# Interface edits in a minibinder designed against peptidase M15

The target is peptidase M15 from Gammaproteobacteria, and the sequence used here may represent one domain of it.

Target sequence: MVNHPTQARQHTAGQLTGQETSHLASLAPDGGHPFVHQQMLPAFEALKEAANKAGFDLQIASAFRPFERQLLIWNNKYLGKRPLLDSDSQPLDPSSLTDLEKIHAIMRWSALPGASRHHWGTDIDVYAANCLPEGVQLQLEPWEYQTGGHQAEFSQWLNHHMARFGFYLPYAEDRNGVACEPWHISYFPVSKYLLSQLTPDLLKRTLSQSELAGKSHILENLDSLYTRYIENICEV

The site spans loops, strands and a helix. Target Phe35, Phe64 and Pro66 offer nonpolar surface near target Thr21 and His33, while target Arg65, Glu68 and Arg69 form a charged stretch. The binder is a largely helical protein of 78 residues.

Starting design: MLYRKSDVDEELIDELAREFVKRFREKGYDDLDKDLARFLIRAFLERVEGREYFSEDELLKFLENFMKSFDSPAYRRR

Folding the sequences together gives this model.
């Protein structure tokens, strides 16, 4: 129970970097995944109800992601065990990239472990399940949400209505940082305080203590990577 | 198959993590390593904090729920 705005918004290093779950609530009846930030839960339920009244079965494709999961994803991409994608979601050849080029290619779509907004539980990827054609699996690709895509009407509704419930799109546009992600919504009343607490120094300490692939190159360039991919988000 | 919460220590968590990594690899999950398994076991223990006992089945289902959510095509591509 936290009633003072400044102290209510303070999170631990572990909560900020996806190493703790004490700030989260389960959306599942059995108390398991998916988890979302506990302060977001009433607003999400209201958004989901409003979407339903508009004819959209709003579902979560992705919610809380732990540090260790993001680390494994990062390392697999860096080490060539998972594909790297360009801005058009087409495979890149990692053998043609320097370490720094690989880092930038990964960060177009994936966060450094510790820096994912999904660690906070305030940021979720959403879709309308009833708009997904039978037999089609959601890919979380921009075309699915654009004109002619199966999520286009839902995306239009969401963009018109989400702000009323406290949500916004931190990646509404491509600002030469993380690519445009029309599925990714964020609960601003909480997430705005969390970004300021996820400082470069905190992230540096967290990454230094991990088995991060590309660690030396990442740490050497962390200030610029932070500015370009972490701090560089769209306005509410 | 029942565990007493007071008997869970770091050694048991490590043992369970190794066992679950092996089991999940046999099921085709190659995205579960020991560190993630330890994290998920601790997250489960937090969720059952008010209970004296828990079953291995409950813990297994908790981990399976997470790994299925991580295995979706959308989640894997990002």
């Amino acid at each position: 129970m936290v009633n003072h705005p400044t102290q209510a918004r303070q999170h631990t290093a572990g909560q900020l970097t996806g190493q703790e779950t004490s700030h989260l609530a389960s959306l599942a009846p059995d108390g398991g995944h998916p988890f979302v930030h506990q302060q977001m839960l009433p607003a999400f339920e209201a958004l989901k109800e409003a979407a339903n009244k508009a004819g959209f079965d709003l579902q979560i494709a992705s919610a809380f992601r732990p540090f260790e999961r993001q680390l494994l994803i990062w390392n697999n991409k860096y080490l060539g065990k998972r594909p790297l994608l360009d801005s058009d979601s087409q495979p890149l050849d990692p053998s043609s990239l320097t370490d720094l080029e690989k880092i930038h290619a990964i960060m177009r779509w994936s966060a450094l472990p510790g820096a994912s907004r999904h660690h906070w539980g305030t940021d979720i990827d959403v879709y309308a399940a009833n708009c997904l054609p039978e037999g089609v699996q959601l890919q979380l690709e921009p075309w699915e949400y654009q004109t002619g895509g199966h999520q286009a009407e839902f995306s239009q509704w969401l963009n018109h209505h989400m702000a009323r419930f406290g949500f916004y799109l931190p990646y509404a546009e491509d600002r030469n940082g993380v690519a445009c992600e029309p599925w990714h919504i964020s609960y601003f009343p909480v997430s705005k305080y969390l970004l300021s607490q996820l400082t470069p120094d905190l992230l540096k300490r967290t990454l230094s203590q991990s088995e991060l692939a590309g660690k030396s190159h990442i740490l050497e360039n962390l200030d610029s990577l932070y500015t370009r991919y972490i701090e560089n988000i769209c306005e509410v | 198959m029942l565990y007493r919460k007071s008997d869970v220590d770091e050694e048991l968590i490590d043992e369970l993590a190794r066992e679950f990594v092996k089991r999940f690899r046999e099921k085709g999950y190659d995205d579960l390593d020991k560190d993630l398994a330890r994290f998920l076991i601790r997250a489960f223990l937090e969720r059952v904090e008010g209970r004296e006992y828990f079953s291995e089945d409950e813990l297994l289902k908790f981990l399976e729920n997470f790994m299925k959510s991580f295995d979706s095509p959308a989640y894997r591509r990002r």

At the outset, binder Leu36 and Phe39 in helix 2 and Phe62, Phe66 and Phe70 in helix 3 rest on this surface. Binder helix 4 and the terminal Arg78 reach further target loops. Below, target residues are labelled as such, and all others belong to the binder. All structures and outcomes are computed predictions, not measurements.

## Round 1: position 66

Leucine in place of Phe66 is predicted to reduce affinity for the target. The phenylalanine lies against target His33 and Phe35, whereas leucine reaches only the latter. The salt bridge from Asp31 to target Arg69 and the hydrogen bond from Ser69 to target His33 also disappear. The smaller side chain probably covers this surface less well, and the edit is dropped.

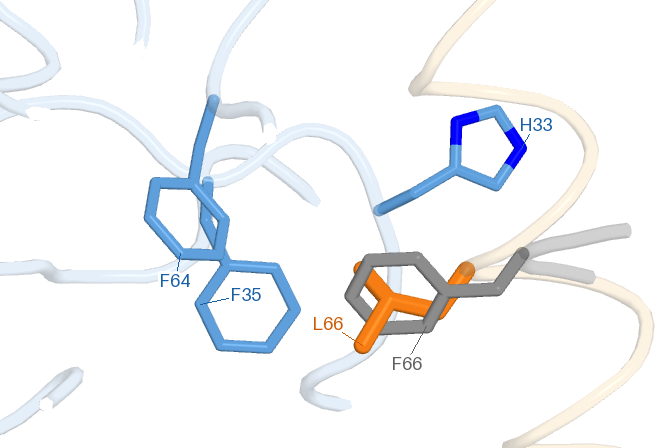
Leucine in place of Phe66 near target His33, Phe35 and Phe64, with the old side chain gray, the new one orange and target residues blue. In every panel, a dashed line is a polar contact in that particular model; only those that persist from model to model count as bonds in the text.

## Round 2: position 75

If glutamate is engineered in place of Tyr75, the target is expected to find the binder a tighter partner. Tyrosine touches target Ser62 and Arg65 and hydrogen-bonds to the arginine. Glutamate instead hydrogen-bonds to the serine and forms a salt bridge with the arginine, suggesting that a complementary charge suits this spot better than a ring. The edit is carried forward.

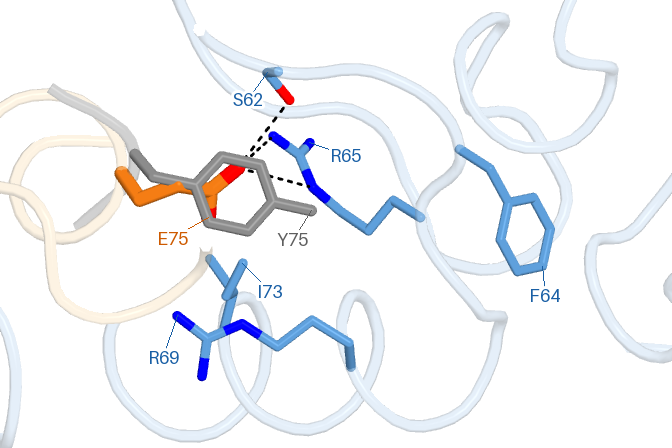
Glutamate in place of Tyr75, with target Ser62, Arg65 and Arg69.

## Round 3: positions 36, 46 and 47

The variant with isoleucine in place of Leu36, aspartate in place of Glu46 and histidine in place of Arg47 is predicted to perform far worse against the target than the running best. Residue 36 trades target Pro66 for target Arg69 and Leu72. The shorter Asp46 loses the hydrogen bond to target Thr21, while His47 still bonds to that threonine but misses the backbone of target Leu24. Reduced reach may contribute, although no single edit can be blamed. None is kept.

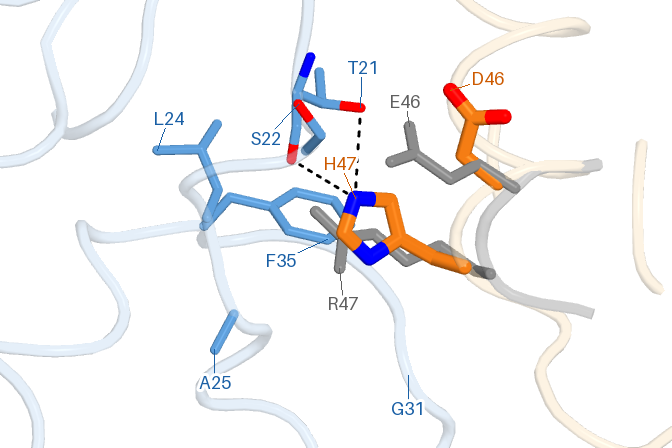
Histidine in place of Arg47 and aspartate in place of Glu46, with target Thr21, Leu24 and Phe35.

## Round 4: position 66

Consider leucine in place of Phe66, now alongside Glu75, which worsens predicted binding. Here the ring spans target Phe35, Phe64 and Pro66, and leucine retains only the first of these. As in round 1, hydrophobic character alone seems insufficient without the breadth of the ring. Phe66 stays.

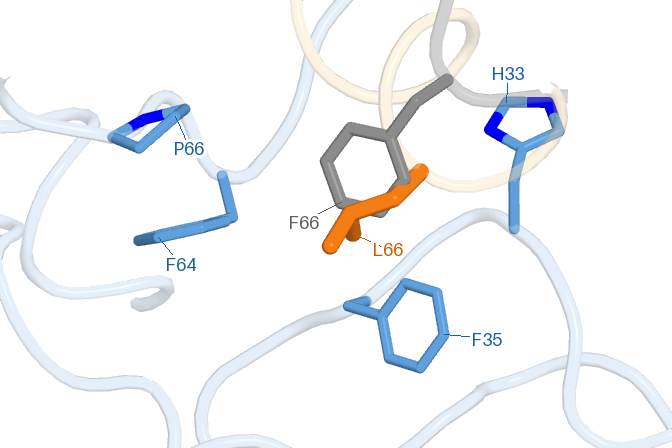
Leucine in place of Phe66, with target His33, Phe35, Phe64 and Pro66.

## Round 5: positions 46, 66 and 74

With methionine in place of Glu46, tyrosine in place of Phe66 and glycine in place of Ala74, the modelled variant seems to bind far less strongly than the running best. Beforehand, Glu46 hydrogen-bonds to target Thr21, Phe66 covers the nonpolar patch, and Ala74 touches target Gln139 and Leu140. The variant cannot be placed reliably, so there are no new contacts to interpret. A buried hydroxyl or a helix loosened by glycine could be costly, but both are conjecture. The edits are discarded.

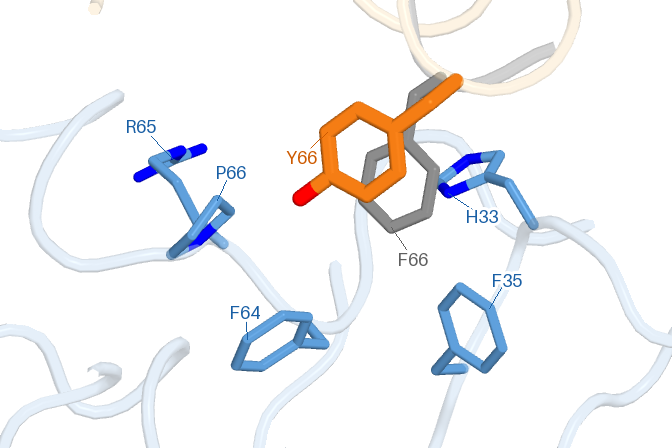
Tyrosine in place of Phe66, with target His33, Phe35, Phe64 and Pro66.

## Round 6: position 76

Glutamine in place of Arg76 is neutral with respect to predicted affinity. Both residues hydrogen-bond to target Arg82 through their own backbone, which probably explains why the side chain matters little. The running best is unchanged.

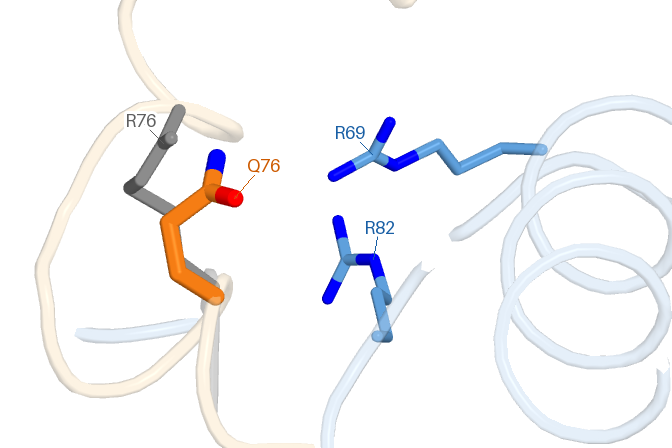
Glutamine in place of Arg76, with target Arg69 and Arg82.

## Round 7: positions 31 and 69

If the binder receives glutamate in place of Asp31 and threonine in place of Ser69, the target is expected to find it an essentially unchanged partner. The longer Glu31 keeps the salt bridge to target Arg69, adds one to target Arg82 and hydrogen-bonds to target Asn76. Thr69 rests on target His33 as serine does, while Leu36 leaves target Pro66. The added polar contacts bring no evident net gain, and neither edit is kept.

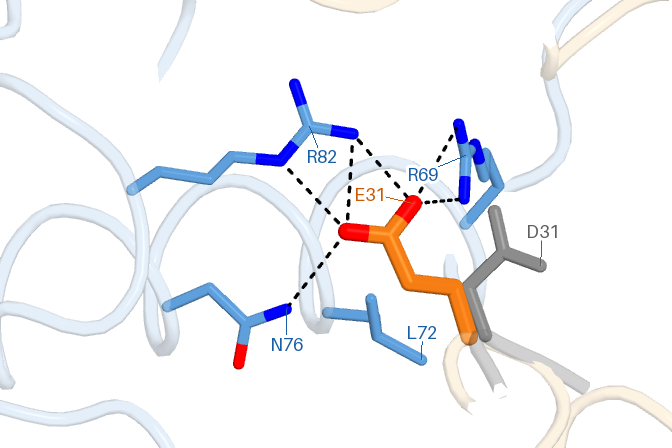
Glutamate in place of Asp31, with target Arg69, Leu72, Asn76 and Arg82.

## Round 8: positions 39, 43 and 78

The variant with tyrosine in place of Phe39, valine in place of Ala43 and asparagine in place of Arg78 is computed to perform far worse than the running best. Tyr39 gains a hydrogen bond to the backbone of target Gly18 but gives up target Thr21 and Phe64, although Val43 now meets that threonine. Asn78 keeps a backbone hydrogen bond to target Ser110 while losing target Lys77, Trp109, Leu140 and Trp183. Lost packing at either location could underlie the decline, and all three edits are dropped.

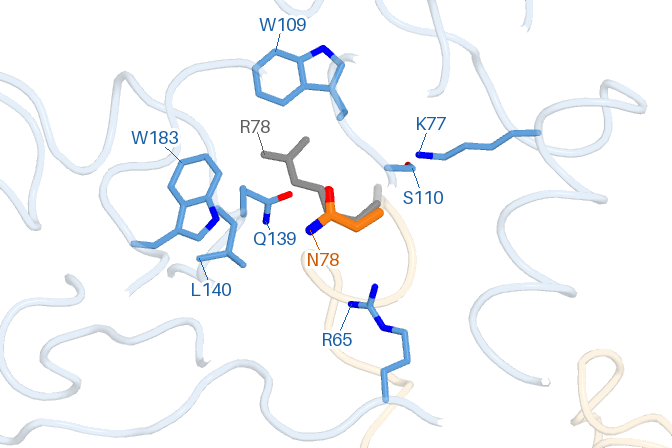
Asparagine in place of Arg78, with target Lys77, Trp109, Ser110, Leu140 and Trp183.

## Round 9: positions 47 and 70

Consider valine in place of Arg47 together with leucine in place of Phe70, a pair that greatly worsens predicted binding. In the running best, Arg47 hydrogen-bonds to the backbone of target Thr21 and Leu24, and Phe70 lies on target Pro66 and Arg69. No dependable bound arrangement emerges for the variant. Valine cannot make those side-chain hydrogen bonds and leucine offers less surface, so either may contribute. Neither is retained.

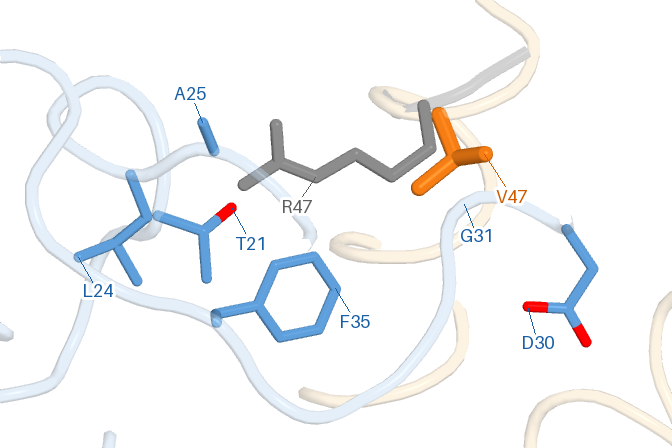
Valine in place of Arg47, with target Thr21, Leu24 and Phe35.

## Round 10: position 39

With methionine in place of Phe39, the modelled variant seems to bind less strongly than the running best. Methionine preserves contact with target Phe64 and Pro66 but not with target Gln19 and Thr21, and Arg47 loses its bond to the backbone of that threonine. A slim, flexible chain apparently replaces only part of what the ring supplies in this design. The edit is dropped.

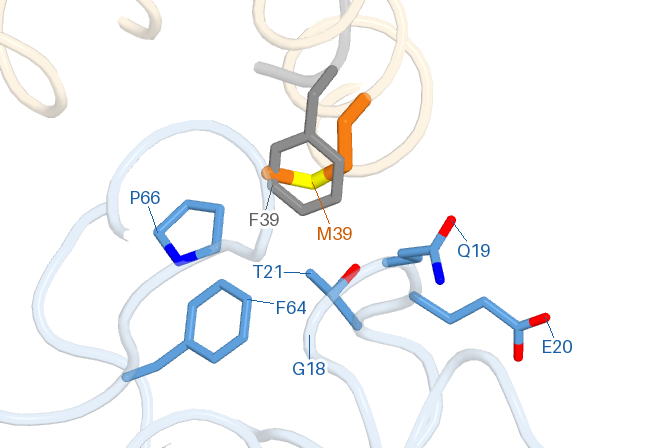
Methionine in place of Phe39, with target Gln19, Thr21, Phe64 and Pro66.

## Round 11: position 33

Asparagine in place of Asp33 enhances predicted affinity for the target. This loop residue only grazes target Leu72 in either form, so its own contacts do not explain the gain. Elsewhere, Arg78 acquires a salt bridge to target Glu181. Removing a negative charge in the vicinity of target Glu68 might also help. Asn33 is carried forward.

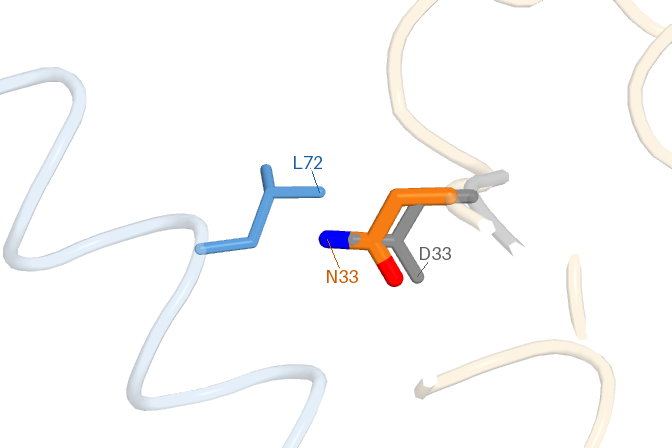
Asparagine in place of Asp33, with target Leu72.

## Round 12: positions 43 and 76

If phenylalanine is engineered in place of Ala43 and glutamine in place of Arg76, the target is expected to find the binder a tighter partner. Alanine scarcely reaches target Thr21, whereas the ring extends from helix 2 onto target Thr21, Phe35 and Phe64. Gln76 keeps the backbone bond to target Arg82. Because that edit alone is neutral in round 6, the gain probably comes from Phe43 filling unused space over nonpolar surface. Both edits enter the running best.

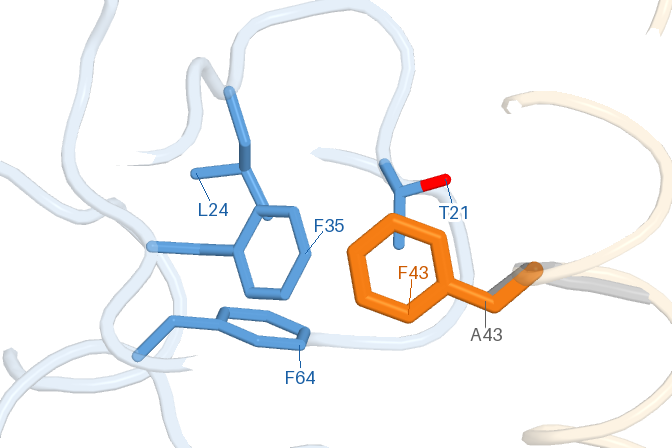
Phenylalanine in place of Ala43, with target Thr21, Leu24, Phe35 and Phe64.

## Round 13: positions 39, 46 and 69

The variant with glutamine in place of Phe39, aspartate in place of Glu46 and alanine in place of Ser69 is predicted to perform better against the target than the running best. Gln39 leaves the old ring's contacts and hydrogen-bonds to the backbone of target Phe67 and Glu68. Phe43 shifts off target Phe35 and onto target Gln19, Glu20 and Pro66, covering much of the vacated surface. Asp46 has no persistent partner, and Ala69 only brushes target His33.

Phe43 may free position 39 for a polar role, a support absent in round 10, although the three edits cannot be credited separately. All are carried forward.

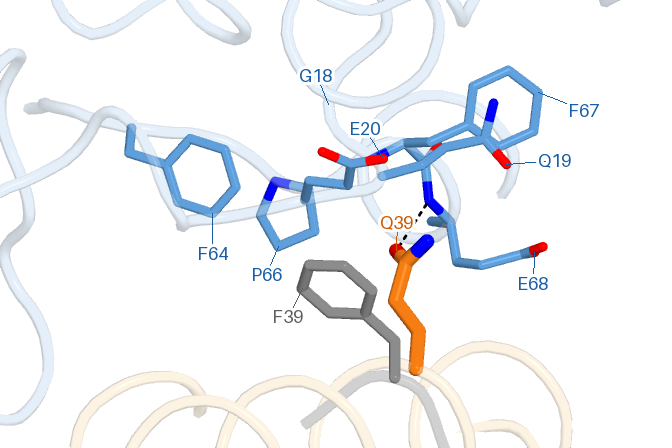
Glutamine in place of Phe39, with target Gln19, Phe64, Pro66, Phe67 and Glu68.

## Round 14: position 31

Consider glutamate in place of Asp31, this time on its own, which tends to leave predicted binding alone. Aspartate already pairs with target Arg69 and Arg82 and touches target Leu72. Glutamate keeps these contacts and adds a hydrogen bond to target Asn76. As in round 7, either acid appears adequate for these arginines, and Asp31 stays.

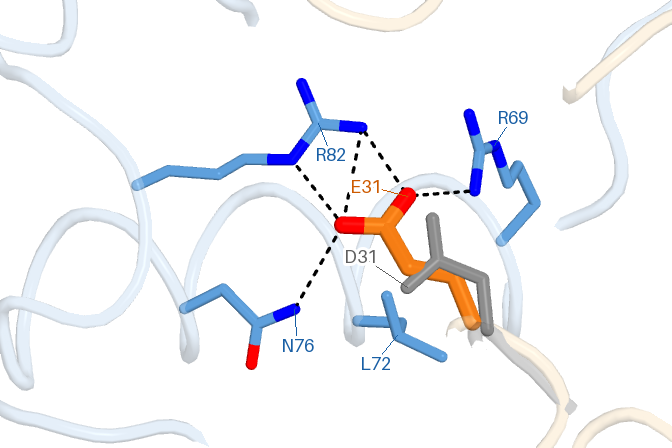
Glutamate in place of Asp31, with target Arg69, Leu72, Asn76 and Arg82.

## Round 15: position 62

With leucine in place of Phe62, the modelled variant seems to bind less strongly than the running best. The ring touches target Gly32 and Phe35, but leucine misses the glycine, and the hydrogen bond from Asn65 to target Asp30 is also lost. A flat ring probably fits more closely against the exposed backbone of this target loop. Phe62 is retained.

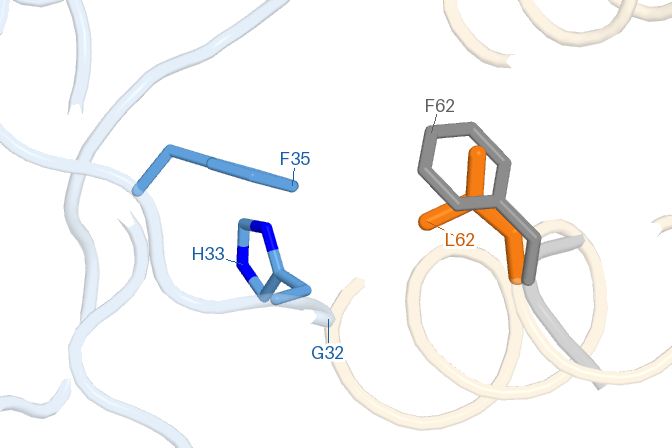
Leucine in place of Phe62, with target Gly32, His33 and Phe35.

## Round 16: position 78

Glutamine in place of Arg78 is about neutral with respect to computed affinity. Arginine forms salt bridges with target Asp125 and Glu181 but sits near the like charge of target Arg65. Glutamine instead hydrogen-bonds to the backbone of target Met107 and Ser110 and nestles among residues including target Trp109, Tyr171 and Val178. Meanwhile, Arg77 loses its salt bridge to target Glu141. The new contacts plausibly just offset the lost ion pairs, and the edit is not kept.

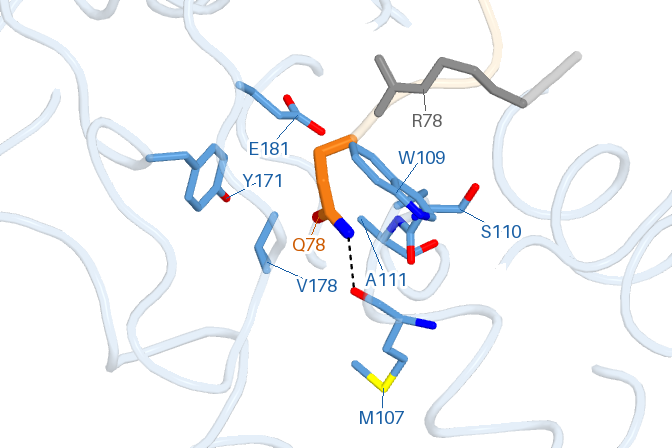
Glutamine in place of Arg78, with the old binder laid onto the new pose beside target Met107, Trp109, Ser110, Tyr171 and Glu181.

## Round 17: position 70

If leucine is engineered in place of Phe70, the target is expected to find the binder a looser partner. Leucine maintains both packing and a backbone hydrogen bond with target Arg69 but no longer reaches target Pro66. Glu75 also loses its salt bridge to that arginine. The ring may therefore both cover the proline and help orient the arginine. The edit is discarded.

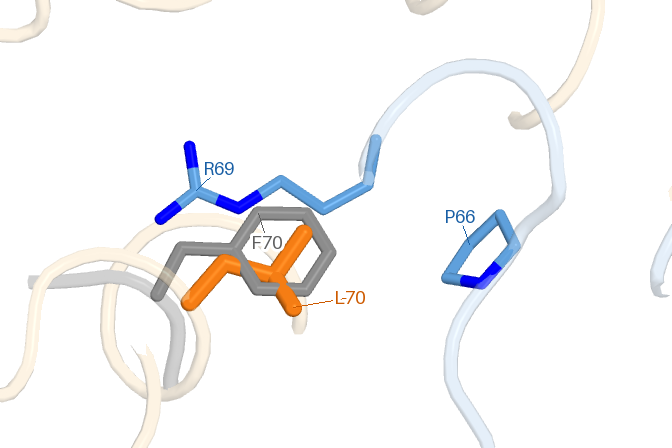
Leucine in place of Phe70, with target Pro66 and Arg69.

## Round 18: position 66

The variant with isoleucine in place of Phe66 is predicted to perform worse against the target than the running best. Phenylalanine contacts target His33, Phe35, Phe64 and Pro66, whereas isoleucine makes no lasting contact, and Arg47 loses its hydrogen bonds to target Thr21. Like leucine, isoleucine appears too short to span the patch. Phe66 stays.

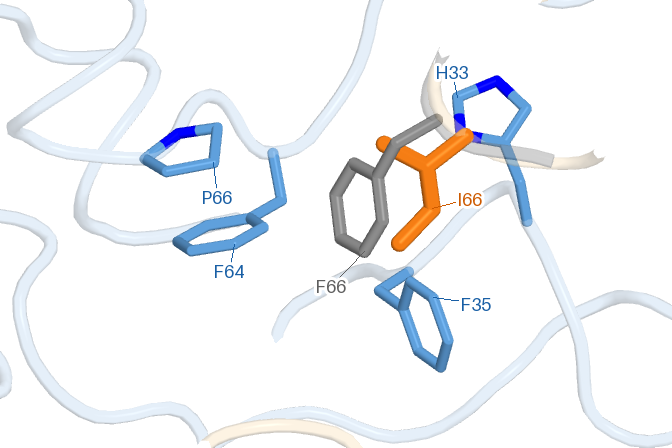
Isoleucine in place of Phe66, with target His33, Phe35, Phe64 and Pro66.

## The resulting design

The overall best is the design from round 13, which is predicted to bind far better than the start. It carries the new residues Asn33, Gln39, Phe43, Asp46, Ala69, Glu75 and Gln76, and its interface is modelled with confidence.

Final design: MLYRKSDVDEELIDELAREFVKRFREKGYDDLNKDLARQLIRFFLDRVEGREYFSEDELLKFLENFMKAFDSPAEQRR

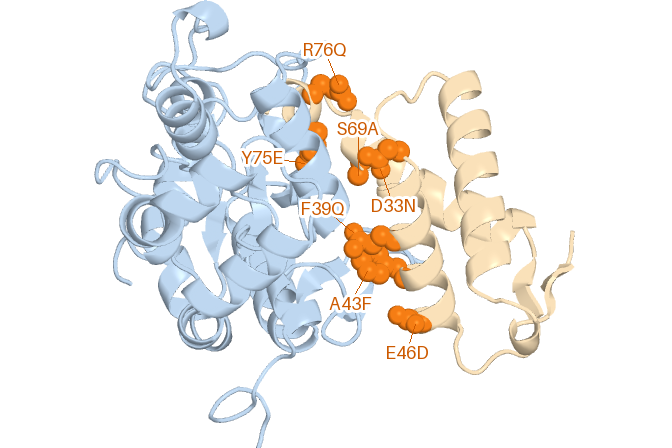
The whole final complex, with the target pale blue, the binder pale orange and side chains that differ from the start as orange spheres.

## What this target wants from a binder

The predictions favor an aromatic centre, with phenylalanines at binder positions 43, 62, 66 and 70 covering the surface around target Phe35, Phe64 and Pro66. Around it they favor complementary polar groups: glutamate at 75 for target Arg65 and Arg69, either acid at 31 for target Arg69 and Arg82, and neutral asparagine over aspartate at 33. Glutamine at 39 suits the backbone of target Phe67 and Glu68, though it is seen only with Phe43 present. Arginine at 47 reaches the backbone of target Thr21 and Leu24 and appears worth keeping, with the caveat that it is replaced only alongside other edits.

Binder positions 76 and 78 accept either arginine or glutamine, and extra contacts at 31 or 78 do not by themselves raise predicted affinity. What the predictions most consistently disfavor is exchanging an interface ring for a smaller aliphatic side chain, as with leucine at 62, 66 or 70, isoleucine at 66, or methionine at 39 while position 43 is still alanine.